Mutational analysis of an antibody Fv designed against UPF0225 protein F9K25_04390

The target is UPF0225 protein F9K25_04390 from Pseudomonadota: MNAGSACPCDLGKAYAACCGPYLDHAQRPATAEALMRSRYSGYVLARKDYLLRTWHESTRPGALDLNDAGTVRWLGLKILRTEAGGPDDARGVVEFVARYKVGGKAHRLHETSRFVREGGQWFYLDGA

The starting Fv has a heavy chain (HC) and a light chain (LC), each numbered sequentially: VH: QVQLVESGGGVVQPGGSLRLSCAASGFTFSDYNMHWVRQVPGKGLEWVAIIRYFENYEYYADSVQGRFTISRDNSKKTLFLRMNSLRAEDTAVYYCAKVQYNSGALDYWGQGTLVTVSS VL: DIQMTQSPSTLSASVGDRVTITCRASQGVYNFLAWYQQKPGKAPKLLIYKASNLQSGVPSRFSGSGSGTEFTLTITSLQPEDFATYYCQQLLEKRTFGQGTKVEIK

All structures and changes in binding described here come from computation, not experiment.

(1) The starting design serves as the template for LC Tyr30Arg, which replaces a CDR-L1 ring lying against target Arg114 and Leu125. Predicted binding is greatly reduced. The arginine finds no stable partner, and HC Tyr53 and HC Glu55 lose their contacts with target Arg60 and Arg53, respectively. A positive charge is probably unwelcome beside Arg114, and a flexible chain is a poor substitute for the ring's flat surface.

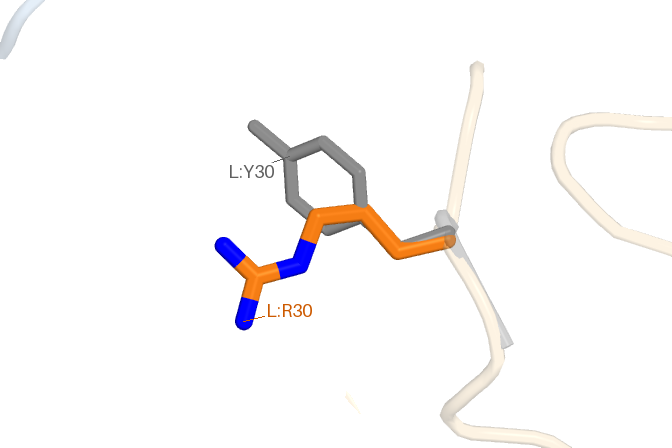
LC Tyr30Arg, with the template laid onto the variant's pose; close-ups show the old side chain in gray, the new one in orange and any target residues in blue. Throughout, dashed lines are the polar contacts of just the one model drawn; a bond that most other predictions lack is treated as absent in the text.

(2) LC Leu92Phe enlarges a CDR-L3 residue that rests on target Val116 and Leu125 while its backbone hydrogen-bonds to target His56. The result is a large reduction in predicted binding. The variant cannot be placed reliably on the target, so its contacts are unknown. This small hydrophobic patch may accommodate a branched leucine more easily than a larger, rigid ring.

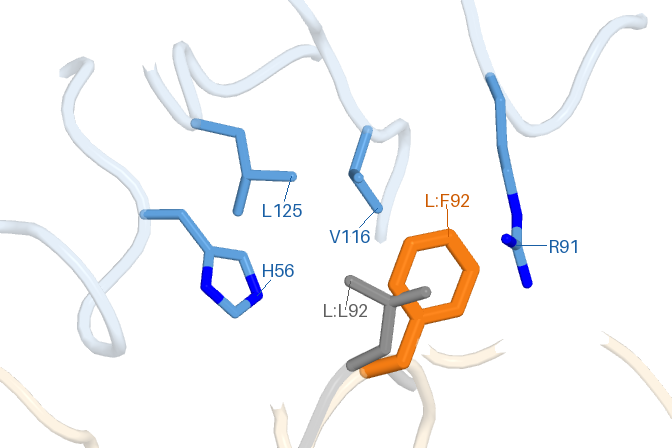
LC Leu92Phe, laid onto the template's pose, with target His56, Arg91, Val116 and Leu125.

(3) In CDR-H3, HC Asn102Phe alters a residue joined to target Arg60 by a hydrogen bond between their backbones. Predicted binding is sharply reduced, and no trustworthy model of the complex emerges. Phenylalanine could in principle make the same bond, so that contact alone does not explain the result. The ring may crowd the target or change the shape of the antibody loop.

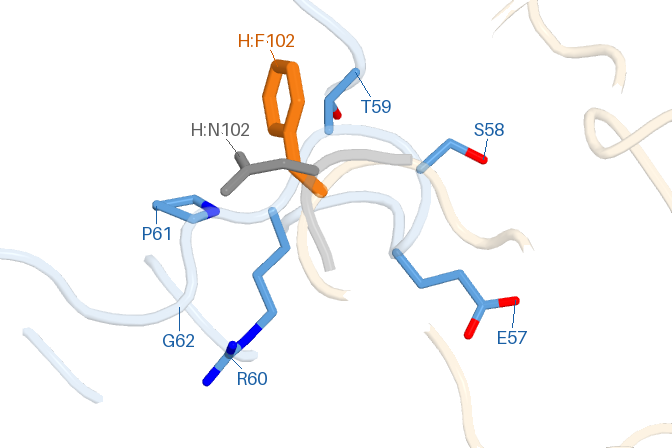
HC Asn102Phe, laid onto the template's pose, beside target residues Glu57 to Gly62.

(4) HC Phe54Tyr adds a hydroxyl to a CDR-H2 ring that leans on target Arg53. Small as it is, the mutation greatly reduces predicted binding and leaves the position of the Fv uncertain. One possible reason is that the tip of the ring has neither the room nor a hydrogen-bonding partner for a polar group, which is costly to remove from water.

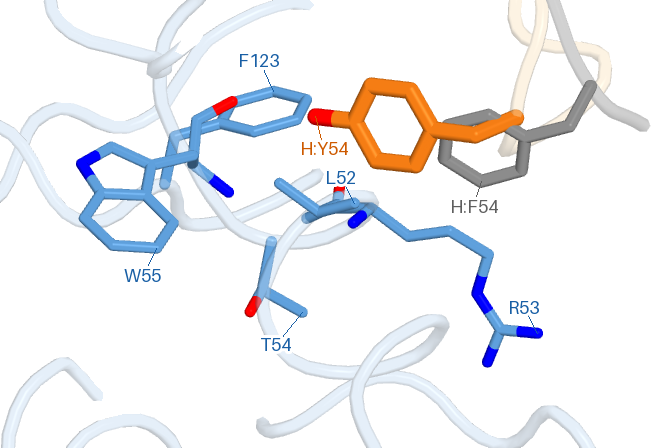
HC Phe54Tyr, laid onto the template's pose, near target Leu52, Arg53, Trp55 and Phe123.

(5) In the same loop, HC Tyr57Gln exchanges a ring in contact with target Gln121 for a flexible amide. Predicted binding is again much reduced. No dependable bound arrangement is found from which to read new contacts. Although two glutamines can hydrogen-bond to each other, this position seems to need a broad aromatic surface.

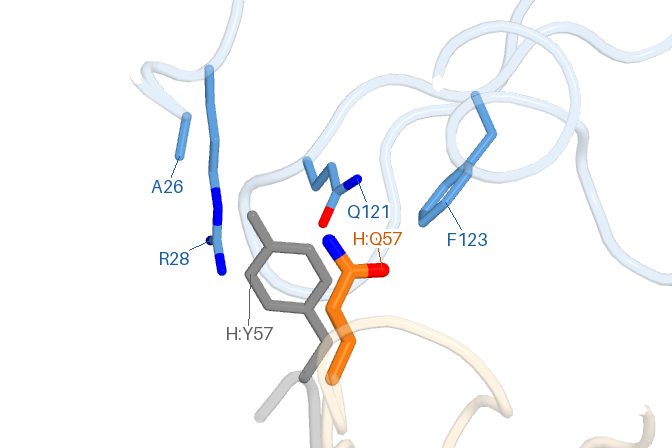
HC Tyr57Gln, laid onto the template's pose, with target Ala26, Arg28, Gln121 and Phe123.

(6) LC Phe32Val shrinks a CDR-L1 side chain that covers target Ser58, Thr59 and Leu125. Predicted binding is improved, and this variant becomes the template. The valine only grazes Ser58, and hydrogen bonds disappear between HC Tyr53 and target Arg60 and between the LC Leu91 backbone and target Ser58. These losses do not explain the gain. Perhaps the bulky ring keeps the rest of the Fv from settling comfortably against the target.

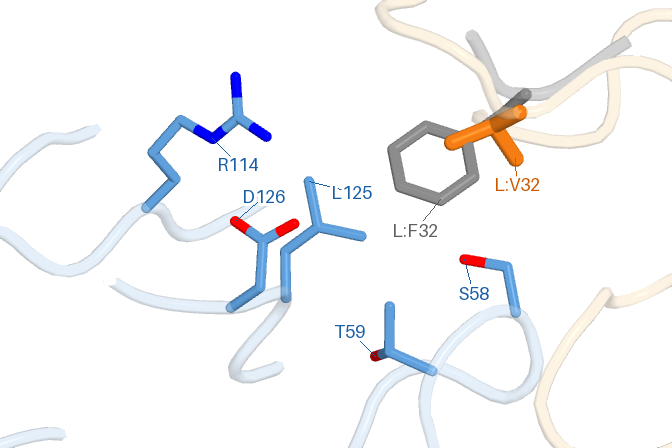
LC Phe32Val with target Ser58, Thr59, Arg114, Leu125 and Asp126.

(7) LC Tyr30Trp puts a larger aromatic group in place of the tyrosine that meets target Arg114 and Leu125. Relative to the new template, predicted binding is reduced. Tryptophan keeps both contacts and extends to target Arg91 and Val116, while HC Asn102 gains a main-chain hydrogen bond with target Glu57. The added contacts do not account for the outcome, but fitting the indole may carry a steric cost. Together with the arginine variant, this suggests a preference for an uncharged ring of tyrosine's size.

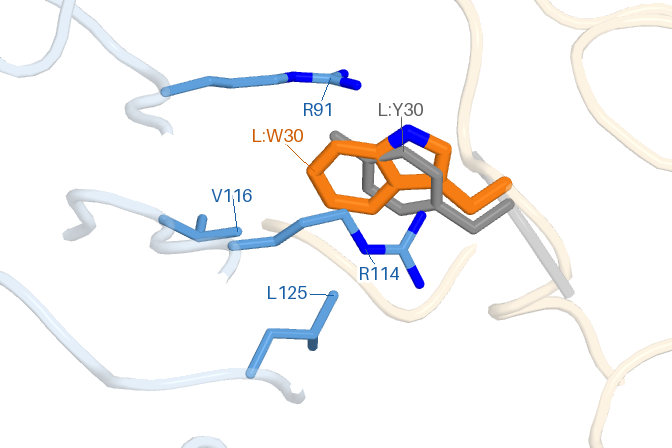
LC Tyr30Trp with target Arg91, Arg114, Val116 and Leu125.

(8) LC Arg95Val substitutes a short hydrophobic residue for the CDR-L3 arginine that forms salt bridges with target Glu57 and Glu118. A large reduction in predicted binding follows. Valine makes no lasting contact, the Fv shifts on the target, and HC Asn33 loses its hydrogen bond to Glu57. The arginine probably fixes the antibody's orientation by linking acidic residues from separate stretches of the target, which takes both length and positive charge.

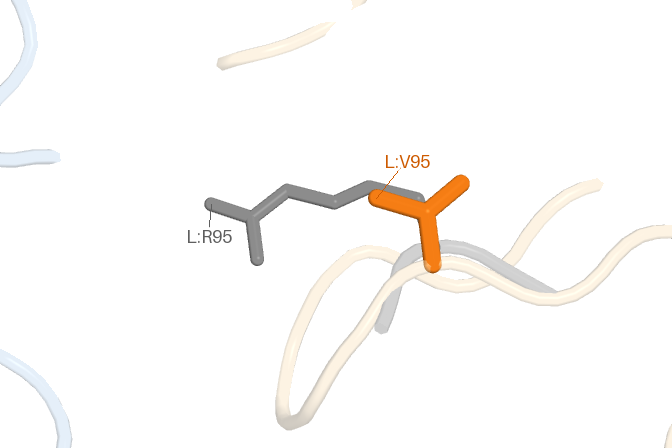
LC Arg95Val, with the template laid onto the variant's pose.

(9) HC Tyr101Ser keeps a hydroxyl but removes the CDR-H3 ring that lies along target Glu57 and Arg60. Predicted binding is reduced. Serine makes only glancing contact with target Arg60 and Gly62, and a new contact between HC Tyr57 and target Phe123 does not compensate. The likely cause is the loss of a ring large enough to cover this target loop.

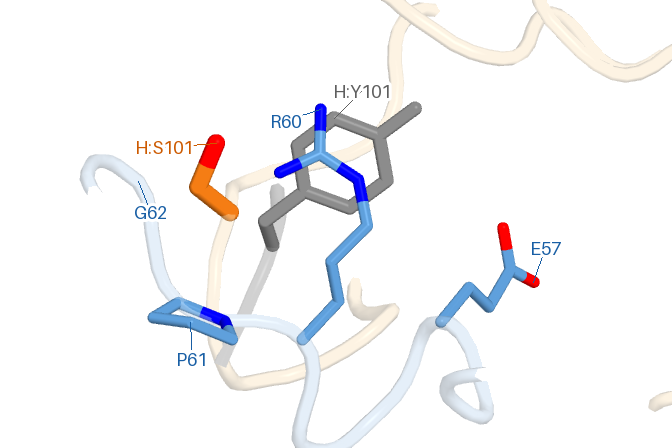
HC Tyr101Ser with target Glu57, Arg60, Pro61 and Gly62.

(10) HC Gly104Ala adds a methyl group where CDR-H3 just brushes target Glu57 and Ser58. The variant shows reduced predicted binding. Alanine sits more firmly against both residues, and LC Val32 also makes fuller contact with Ser58, so the contacts offer no direct explanation. Glycine may allow a close approach or a backbone conformation that even a methyl group disturbs.

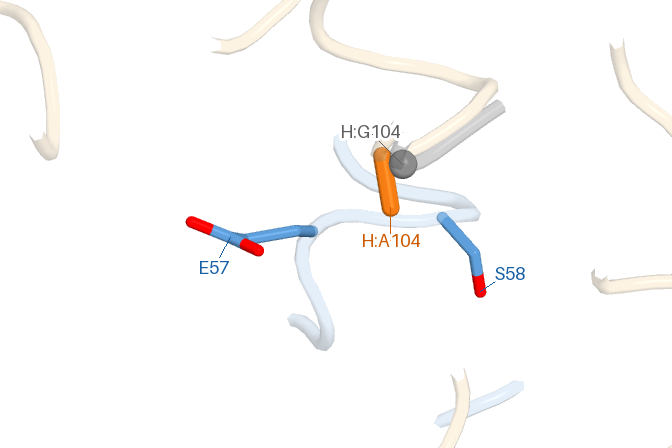
HC Gly104Ala with target Glu57 and Ser58.

(11) HC Val99Ala trims a CDR-H3 side chain that abuts target Glu57. This reduces predicted binding. Alanine scarcely reaches the glutamate, although HC Arg52 gains a hydrogen bond to the backbone of target Trp55, and HC Tyr57 and LC Val32 settle against target Phe123 and Ser58, respectively. The branched valine probably fills space beside Glu57 that these adjustments elsewhere leave empty.

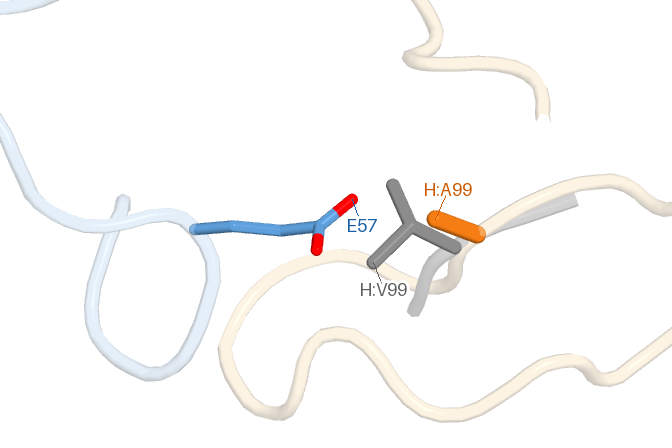
HC Val99Ala with target Glu57.

(12) HC Asn33Asp places a negative charge on a CDR-H1 residue that hydrogen-bonds to target Glu57. Predicted binding is improved, and the mutation joins LC Phe32Val in the template. The aspartate stays against Glu57 despite their like charges and forms a salt bridge with target Arg60. HC Arg52 also changes partners, giving up target Glu118 and Phe123 to contact Glu57 and hydrogen-bond to the backbone of target Trp55, which puts it near the like-charged Arg60. The new salt bridge plausibly outweighs the repulsions because acidic and basic groups balance within this cluster.

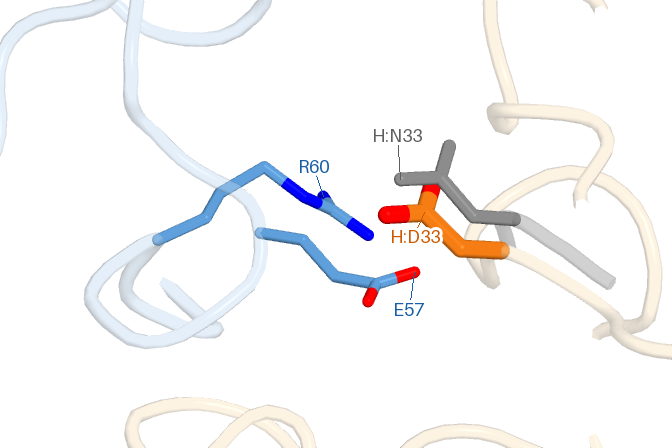
HC Asn33Asp with target Glu57 and Arg60.

(13) HC Gly104Pro introduces a cyclic residue at the glycine that lightly touches target Glu57 and Ser58. Predicted binding is severely reduced, and the complex can no longer be modelled with confidence. Proline adds bulk, restricts the backbone and removes its amide hydrogen. Since alanine is also disfavored, CDR-H3 probably depends on the small size or conformational freedom of glycine here.

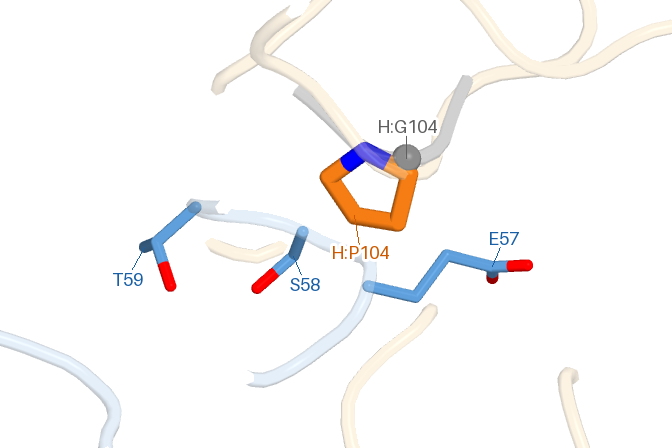
HC Gly104Pro, laid onto the template's pose, with target Glu57, Ser58 and Thr59.

(14) LC Gly28Glu adds an acidic side chain to a CDR-L1 residue whose backbone hydrogen-bonds to target Arg91. Predicted binding is essentially unchanged, and the template keeps its glycine. The backbone bond persists, but the glutamate forms no salt bridge with the arginine. Its side chain presumably remains in solvent, where it contributes little.

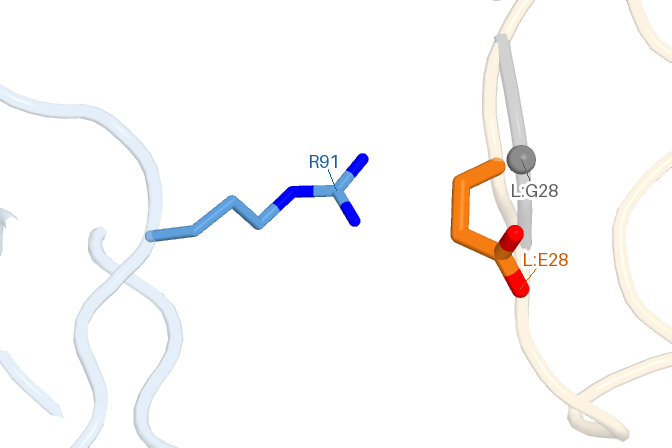
LC Gly28Glu with target Arg91.

(15) HC Tyr59Lys brings a positive charge to a CDR-H2 position whose ring rests against target Glu118 and Gly119. Predicted binding is strongly reduced. Lysine merely skims both residues and does not pair with the glutamate. Other CDR-H2 contacts are lost too: HC Tyr53 with target Arg53, the HC Asn56 backbone with target Arg28, and HC Tyr57 with the Glu118 backbone. The ring therefore appears to help seat the whole loop.

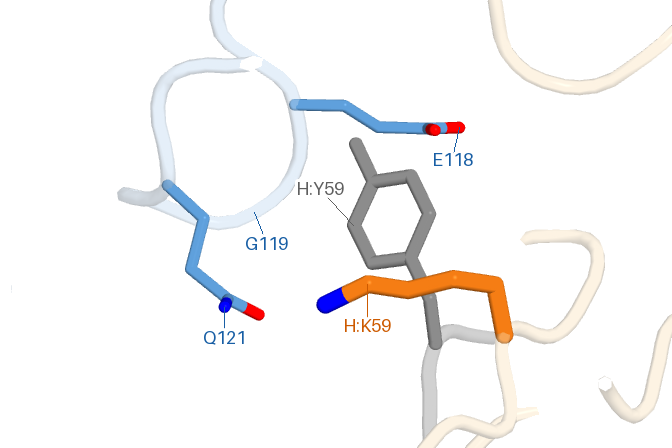
HC Tyr59Lys with target Glu118, Gly119 and Gln121.

(16) HC Tyr57Phe removes the hydroxyl from a tyrosine that, in the current template, hydrogen-bonds to the backbone and side chain of target Glu118 and lies against that residue, Gln121 and Phe123. The mutation leaves predicted binding about the same and is not carried forward. Phenylalanine loses the hydrogen bonds but keeps the packing and also reaches target Gly119. Set beside the earlier glutamine variant, this suggests that the ring matters more than the polar group.

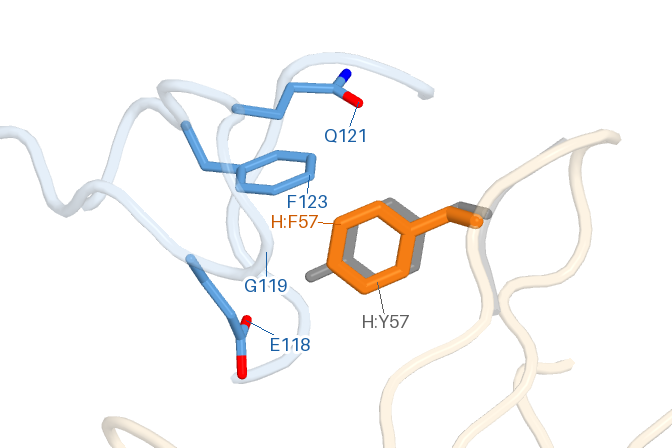
HC Tyr57Phe with target Glu118, Gly119, Gln121 and Phe123.

(17) HC Tyr101Asp puts a short acidic side chain in place of the ring that now spans target Arg60, Pro61 and Gly62. Predicted binding is reduced. The aspartate contacts Gly62 and forms a salt bridge with Arg60, but HC Asp33 loses its own bridge to that arginine. The variant thus seems to trade one ion pair for another while, like the serine variant, giving up the ring's coverage of the loop.

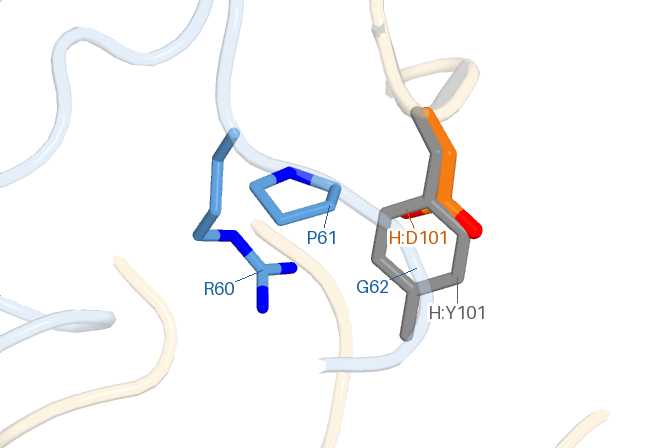
HC Tyr101Asp with target Arg60, Pro61 and Gly62.

The best design overall is LC Phe32Val/HC Asn33Asp, whose predicted binding is greatly improved over the starting Fv and whose interface is modelled with confidence: VH: QVQLVESGGGVVQPGGSLRLSCAASGFTFSDYDMHWVRQVPGKGLEWVAIIRYFENYEYYADSVQGRFTISRDNSKKTLFLRMNSLRAEDTAVYYCAKVQYNSGALDYWGQGTLVTVSS VL: DIQMTQSPSTLSASVGDRVTITCRASQGVYNVLAWYQQKPGKAPKLLIYKASNLQSGVPSRFSGSGSGTEFTLTITSLQPEDFATYYCQQLLEKRTFGQGTKVEIK

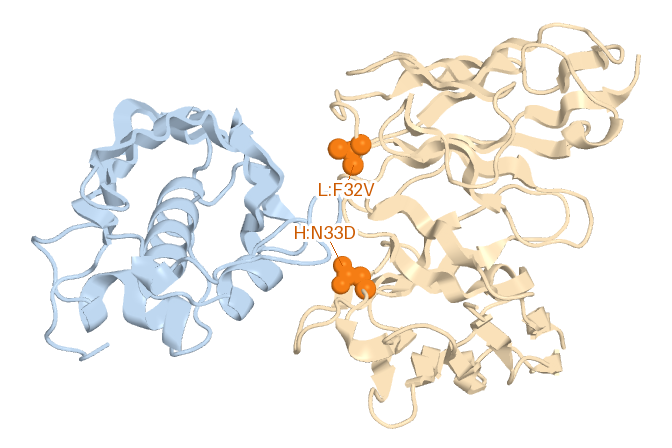
The final complex, with the target in pale blue, the Fv in pale orange and the side chains of LC Phe32Val/HC Asn33Asp as orange spheres.

The predictions favor a binder that grips the target loop from His56 to Gly62 with well-placed charges. LC Arg95 links target Glu57 and Glu118, HC His35 hydrogen-bonds to Glu57, and HC Asp33 pairs with target Arg60. Around these, CDR-H3 does best with the branched HC Val99, the aromatic HC Tyr101 and the minimal HC Gly104, while HC Asn102 and HC Ser103 bond to the target backbone through their own.

On either side, the models prefer closely fitted rings and hydrophobic groups. In CDR-H2 these are HC Phe54 against target Arg53 and Phe123, either tyrosine or phenylalanine at HC position 57, and HC Tyr59 over target Glu118 and Gly119. Around target Leu125 they are LC Tyr30 and LC Leu92, with valine preferred to phenylalanine at the nearby LC position 32.

The predictions argue against replacing the favored rings with charged or small polar residues, removing LC Arg95, or adding an acid that competes for target Arg60. They also disfavor extra bulk at LC positions 30 and 92 and HC positions 54, 102 and 104. On this surface, additional contacts do not by themselves improve predicted binding.